Nanobody against a Cro/Cl family transcriptional regulator: replacements at the interface, one step at a time

The target is a Cro/Cl family transcriptional regulator from Gammaproteobacteria, and the binder is a nanobody. The surface it covers is mixed. A greasy part is formed by Trp41, Val61, Leu65 and Leu67, and around it sit positive charges (Arg38, Arg46, Lys62, Arg66) and the acidic Glu40 and Glu49. A structure prediction model produced every structure and every binding outcome described here; none was measured in a lab.

Target sequence: MNDIQRAIHIIGTNRLAKACRVKHPSVNKWGKAGRLPRTEWTGETRYAEVIEQLSEGRVTVKELLRLPHRPPR

Starting binder sequence: QVQLQESGGGLVQAGGSLRLSCVASGRISDDYMMVWFRQAPGKERKFVAAILEDSMLYAESVKGRFTISRDNAKNTVHLQMNSLKPEDTAVYYCHSRDLKRFRDYWGKGTQVTVSS

Numbering simply runs along each chain. In the starting design, CDR1 and CDR2 covered the target's Trp41 and Lys62. Leu57 in CDR2 lay against Arg38 and Trp41. In CDR3, Leu99 sat on Val61, Lys62 and Leu65, Phe102 lay near Glu49 and Val61, and Arg97 and Asp104 were both close to Arg46. Each step below made its replacements on the best design so far.

The first step was D104N, near the end of CDR3. Asp104 had formed a salt bridge with the target's Arg46. With D104N, the complex was predicted to form less readily, so Asp104 stayed. Asn104 hardly made contact with Arg46, probably because it is neutral and cannot pair with a positive charge. New modelled contacts from the binder's Glu53 to Arg66 and from Ser55 to the backbone of Leu67 did not make up for it.

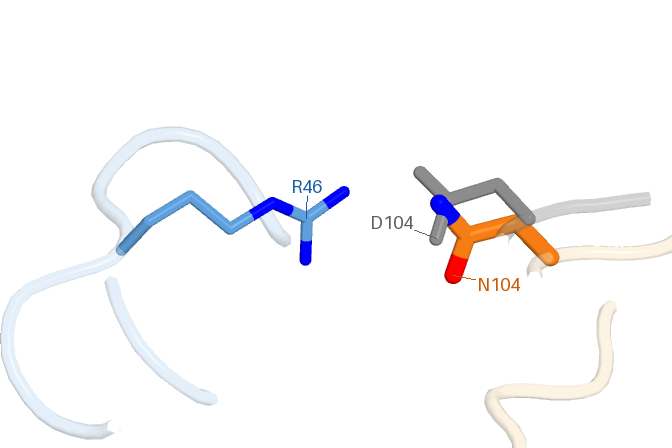
Close-up of D104N with the target's Arg46; the old side chain is gray, the new one orange and the target's residue blue. These views use one predicted model apiece and draw its polar contacts as dashes; the text goes by what most predictions agree on, which may be fewer bonds.

Next came L57S in CDR2. Leu57 had rested on the target's Arg38 and Trp41. The replacement was predicted to disfavor binding strongly, and Leu57 was kept. The model could not place Ser57 with any certainty, so its contacts can't be read. The likely reason is that a small polar side chain offers little to a surface that had been covered by a greasy one.

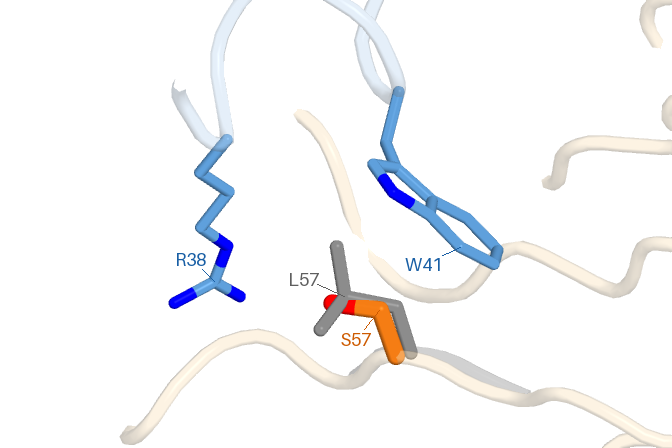
Close-up of L57S with the target's Arg38 and Trp41.

D54Q also fell in CDR2, at a position where Asp54 had no lasting contact with the target. Carrying it, the binder was predicted to form an interaction that matched that of the best design so far, and Asp54 stayed. Gln54 found no lasting contact either, which fits a side chain that contributes little here.

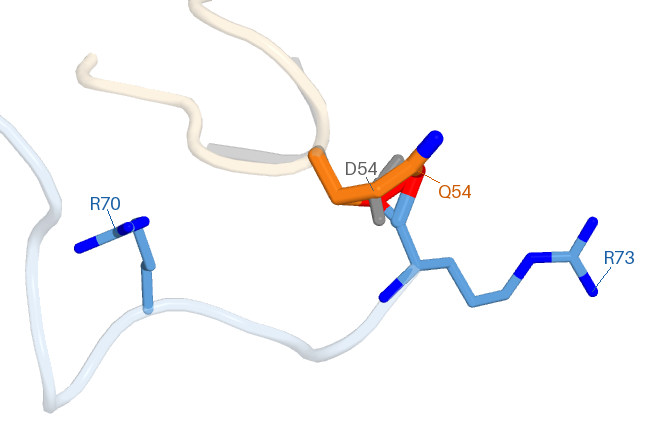
Close-up of D54Q with the target's Arg70 and Arg73.

The following step was L99F in CDR3. Leu99 had touched the target's Val61, Lys62 and Leu65. Predicted affinity versus the best design so far was lower, and Leu99 was retained. Phe99 still reached Val61 and Leu65 but no longer Lys62, and the binder's Phe102 lost its own contact with Val61. Phenylalanine is probably too bulky to settle here as leucine did, even though Asp31 and Leu52 now lay against Lys62 and Ser55 bonded to the backbone of Leu67.

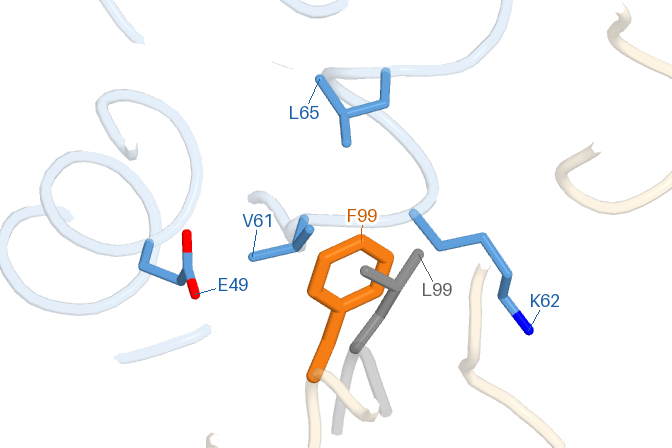
Close-up of L99F with the target's Glu49, Val61, Lys62 and Leu65.

D104E returned to the CDR3 position whose aspartate paired with the target's Arg46. For this variant, predicted affinity rose, and Glu104 was carried forward. The salt bridge to Arg46 was still there, as expected when the negative charge is kept. Why the longer acid did better is less clear. Glu53 also gained a salt bridge with Arg66, but the same contact had appeared with D104N, which did worse.

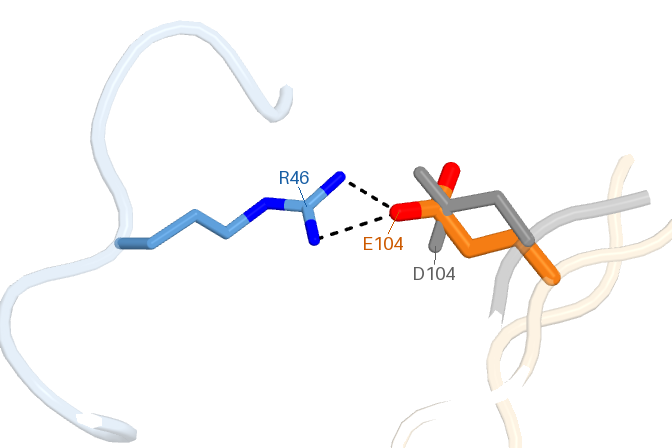
Close-up of D104E with the target's Arg46.

F102P was tried in CDR3, where Phe102 had been lying against the target's Glu49, Glu52 and Val61. The complex was predicted to form less readily, so Phe102 remained. Pro102 held no lasting contact with the target, and the smaller side chain probably left that patch uncovered. A new salt bridge from the binder's Arg97 to Glu49 and a bond from Ser55 to the backbone of Leu67 were not enough to compensate.

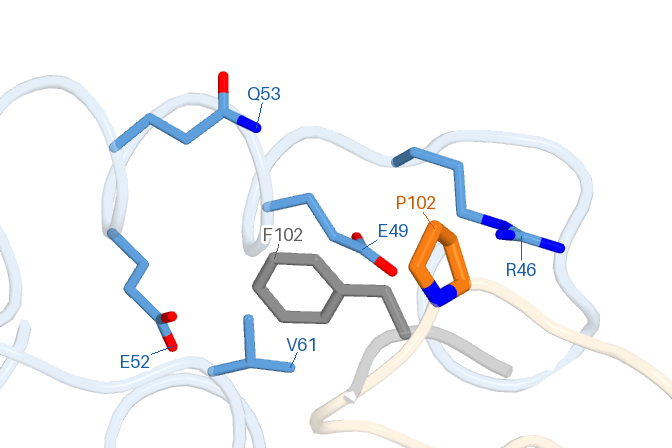
Close-up of F102P with the target's Arg46, Glu49, Glu52, Gln53 and Val61.

The next step paired M33L in CDR1 with F102L in CDR3. Met33 had sat on the target's Trp41, and Phe102 on Glu49, Glu52 and Val61. Together the two replacements were predicted to favor binding, and both were carried forward. Leu33 still covered Trp41, while Leu102 kept Glu49 and Val61 but gave up Glu52. Both positions stayed greasy, which suits this surface, but the step can't show which replacement helped.

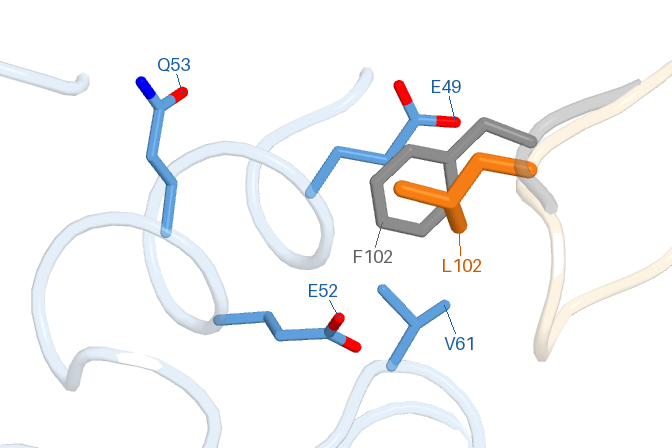
Close-up of F102L with the target's Glu49, Glu52, Gln53 and Val61.

L57E put an acid where Leu57 had covered the target's Arg38 and Trp41. The resulting interaction was predicted to be far weaker than that of the best design so far, so Leu57 stayed. On paper the contacts looked good: Glu57 formed salt bridges with Arg35 and Arg38 and still lay against Arg38 and Trp41. The contacts alone don't explain the drop. One inference is that a charged group is costly at a spot that prefers a greasy one.

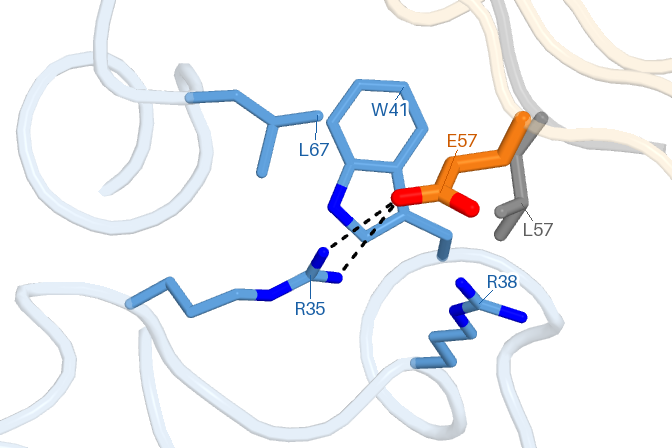
Close-up of L57E with the target's Arg35, Arg38, Trp41 and Leu67.

S55Q changed another CDR2 residue. Ser55 had been in contact with the target's Trp41 and Leu67. Predicted affinity versus the best design so far was higher, and Gln55 was carried forward. It left Trp41 but lay against Arg66 and Leu67, and its side chain hydrogen-bonded to the backbone of Leu67. The gain probably comes from a longer side chain that can reach further while staying polar.

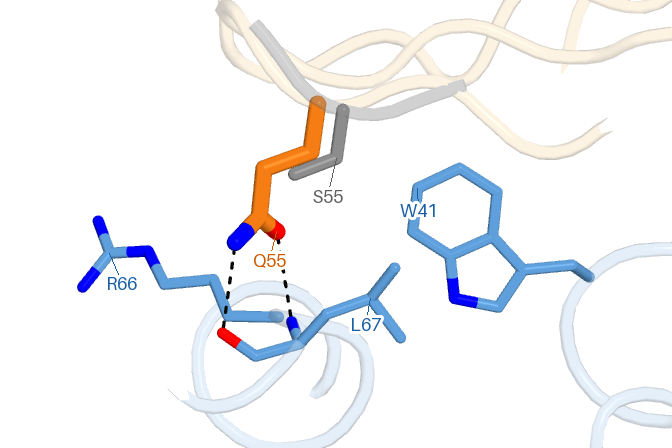
Close-up of S55Q with the target's Trp41, Arg66 and Leu67.

Then D30E in CDR1 was combined with Y58R in CDR2. Asp30 and Tyr58 had each used their backbone, not their side chain, to hydrogen-bond to the target, at Lys62 and Arg38 respectively. Predicted affinity stayed level, and neither replacement was kept. Arg58 held its backbone bond, while Glu30 largely lost touch with Lys62. The Arg58 result makes sense, since a backbone bond need not depend on the side chain.

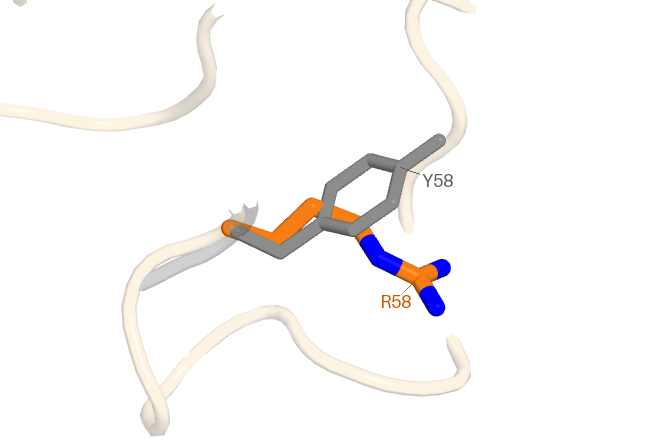
Close-up of Y58R, with no target residue close enough to be drawn.

L99I swapped one greasy residue for another of the same size in CDR3, where Leu99 had touched the target's Val61, Lys62 and Leu65. The complex was predicted to form far less readily, and Leu99 stayed. Ile99 kept Val61 and Lys62 but lost Leu65, and the backbone bond from Asp30 to Lys62 disappeared as well. It seems that shape matters here as well as greasiness.

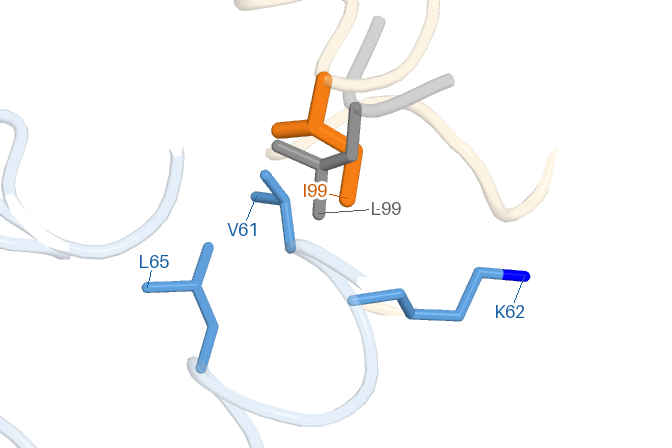
Close-up of L99I with the target's Val61, Lys62 and Leu65.

L102V trimmed the CDR3 residue that lay against the target's Glu49. It was predicted to have a neutral influence on binding, and Leu102 stayed. Val102 kept the Glu49 contact, though Asp30's backbone bond to Lys62 was lost. Valine is also greasy and only slightly smaller, which may be why little changed.

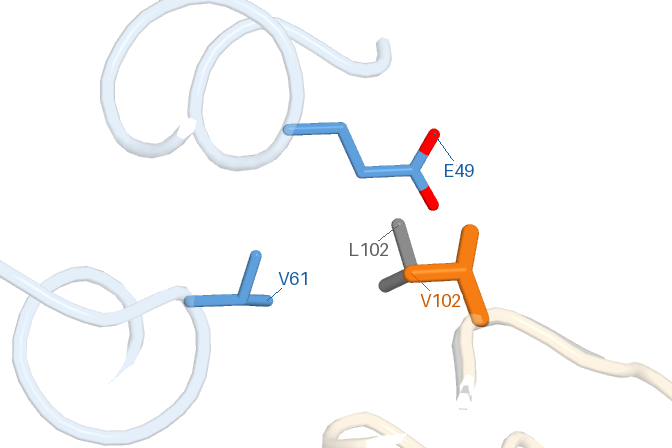
Close-up of L102V with the target's Glu49 and Val61.

D30N removed a negative charge from CDR1, at the residue whose backbone bonded to the target's Lys62. The predicted interaction matched that of the best design so far, and Asp30 stayed. Asn30 made the same backbone bond, so the charge on this side chain seems to matter little.

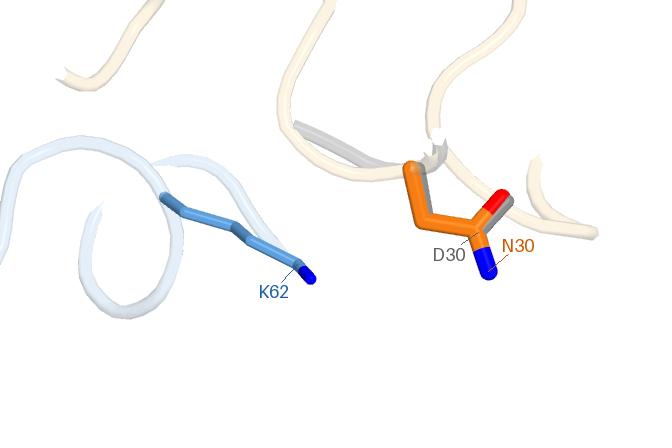
Close-up of D30N with the target's Lys62.

D30S tested a smaller side chain at the same place, with the same backbone bond to Lys62 at stake. Predicted affinity was similar, and Asp30 stayed. Ser30 kept the backbone bond and added a side-chain hydrogen bond to Lys62, yet the extra bond brought no visible gain.

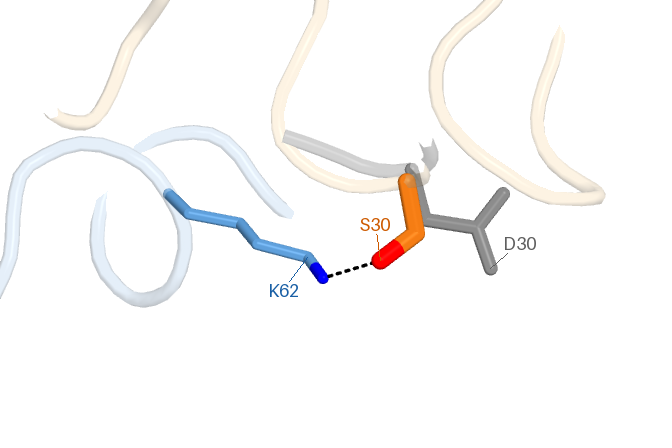
Close-up of D30S with the target's Lys62.

Y58W placed a larger aromatic residue in CDR2, where Tyr58 bonded to the target's Arg38 through its backbone. Predicted affinity stayed level, and Tyr58 was kept. Trp58 made the same backbone bond, and its larger side chain added no contact.

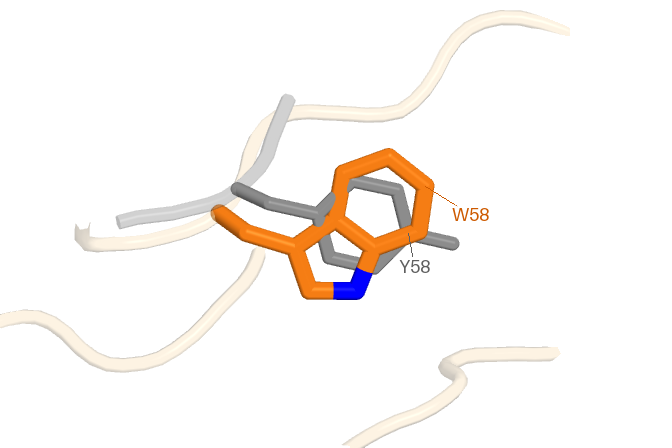
Close-up of Y58W, with no target residue close enough to be drawn.

L57T was then combined with R97F in CDR3. Leu57 had covered the target's Arg38 and Trp41. Arg97 had hydrogen-bonded to the backbone of Glu40 and lain against Arg46, despite the like charges. The complex was predicted to form far less readily, and both original residues stayed. The model was unsure where either new side chain sat. Threonine's polarity may have hurt, as serine's seemed to, but the share due to R97F is unknown.

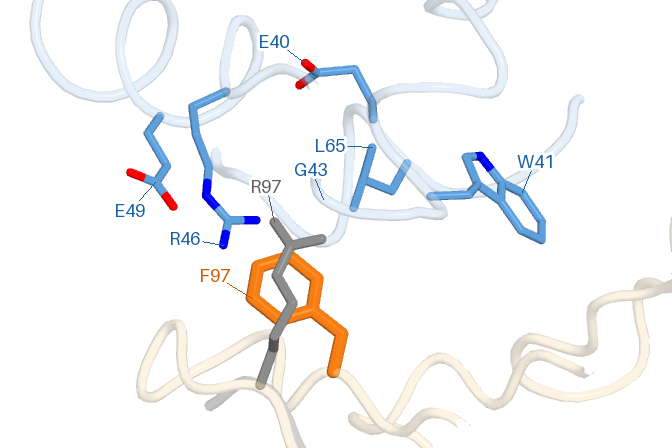
Close-up of R97F with the target's Glu40, Trp41, Gly43, Arg46, Glu49 and Leu65.

Another pair was Y58Q with L99Y. Tyr58 had its backbone bond to the target's Arg38, and Leu99 its contacts with Val61, Lys62 and Leu65. The pair was predicted to disfavor binding strongly, and neither was kept. Gln58 held the backbone bond. Tyr99 touched Glu49, Val61 and Leu65 but lost Lys62, and Asp30's bond to Lys62 went too. The bulkier, more polar Tyr99 is the likelier cause, though the step doesn't separate the two.

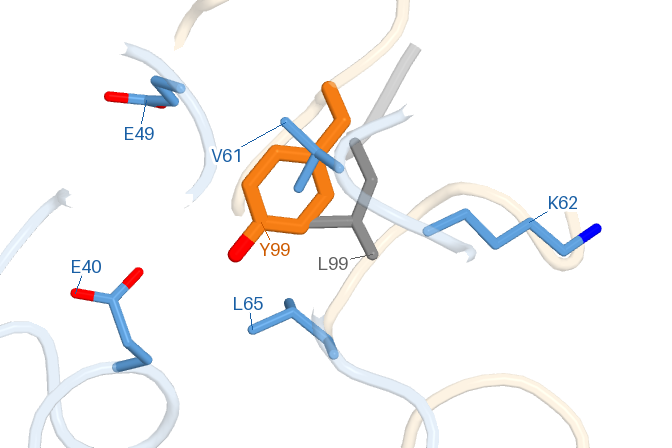
Close-up of L99Y with the target's Glu40, Glu49, Val61, Lys62 and Leu65.

L57K came together with R97H, again involving Leu57 on the target's Arg38 and Trp41, and Arg97 at Glu40 and Arg46. The interaction was predicted to be far weaker than that of the best design so far, and both replacements were dropped. Lys57 kept Trp41 but not Arg38, as might be expected between two positive charges. His97 made only slight contact with Arg46 and Glu49, without the bond to Glu40. How much each contributed can't be told.

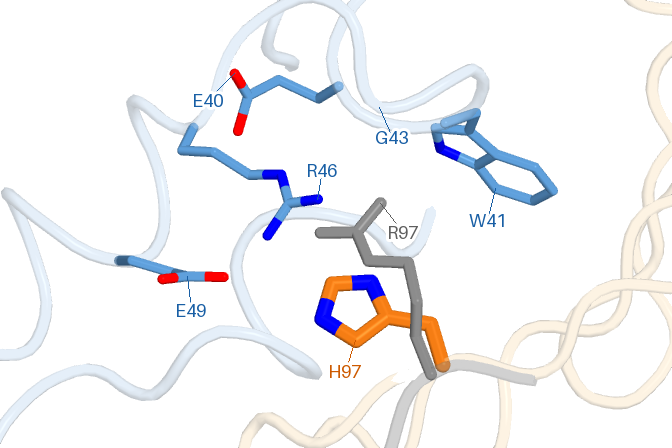
Close-up of R97H with the target's Glu40, Trp41, Gly43, Arg46 and Glu49.

That leaves the design with M33L, S55Q, F102L and D104E as the overall best, predicted to bind far better than the starting design. Whether it truly binds is unknown.

Final binder sequence: QVQLQESGGGLVQAGGSLRLSCVASGRISDDYLMVWFRQAPGKERKFVAAILEDQMLYAESVKGRFTISRDNAKNTVHLQMNSLKPEDTAVYYCHSRDLKRLREYWGKGTQVTVSS

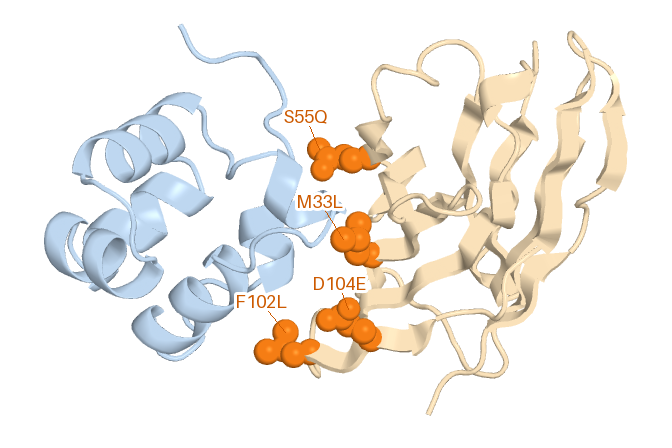
The whole final complex, with the target in pale blue, the binder in pale orange and the side chains that differ from the start as orange spheres.

So what does this target want from a binder? The predictions favor leucine at position 57, over the target's Arg38 and Trp41: serine and glutamate each did far worse alone, and threonine and lysine did so in pairs. They also favor leucine at 99, where phenylalanine, isoleucine and (in a pair) tyrosine all lost one of its three contacts and ranked lower.

Position 104 needs a negative charge facing Arg46, with glutamate preferred to aspartate and neutral asparagine worse. At 55, a longer polar side chain that reaches Arg66 and the backbone of Leu67 was favored. Position 102 suits a modest greasy residue, with leucine and valine about equal and proline worse than phenylalanine. Leucine at 33 is a reasonable choice over Trp41, but it was only tested alongside F102L. Arg97 is best left alone, though its replacements were never tried by themselves.

Positions 30, 54 and 58 looked tolerant, and at 30 and 58 the backbone makes the usual contact. Asp31 and Glu53, which pair with Lys62, were never varied. The main things to avoid are polar or charged residues at 57, a change of shape at 99 and loss of the acid at 104. A new hydrogen bond or salt bridge is no guarantee either: several variants gained one and were still predicted to bind worse.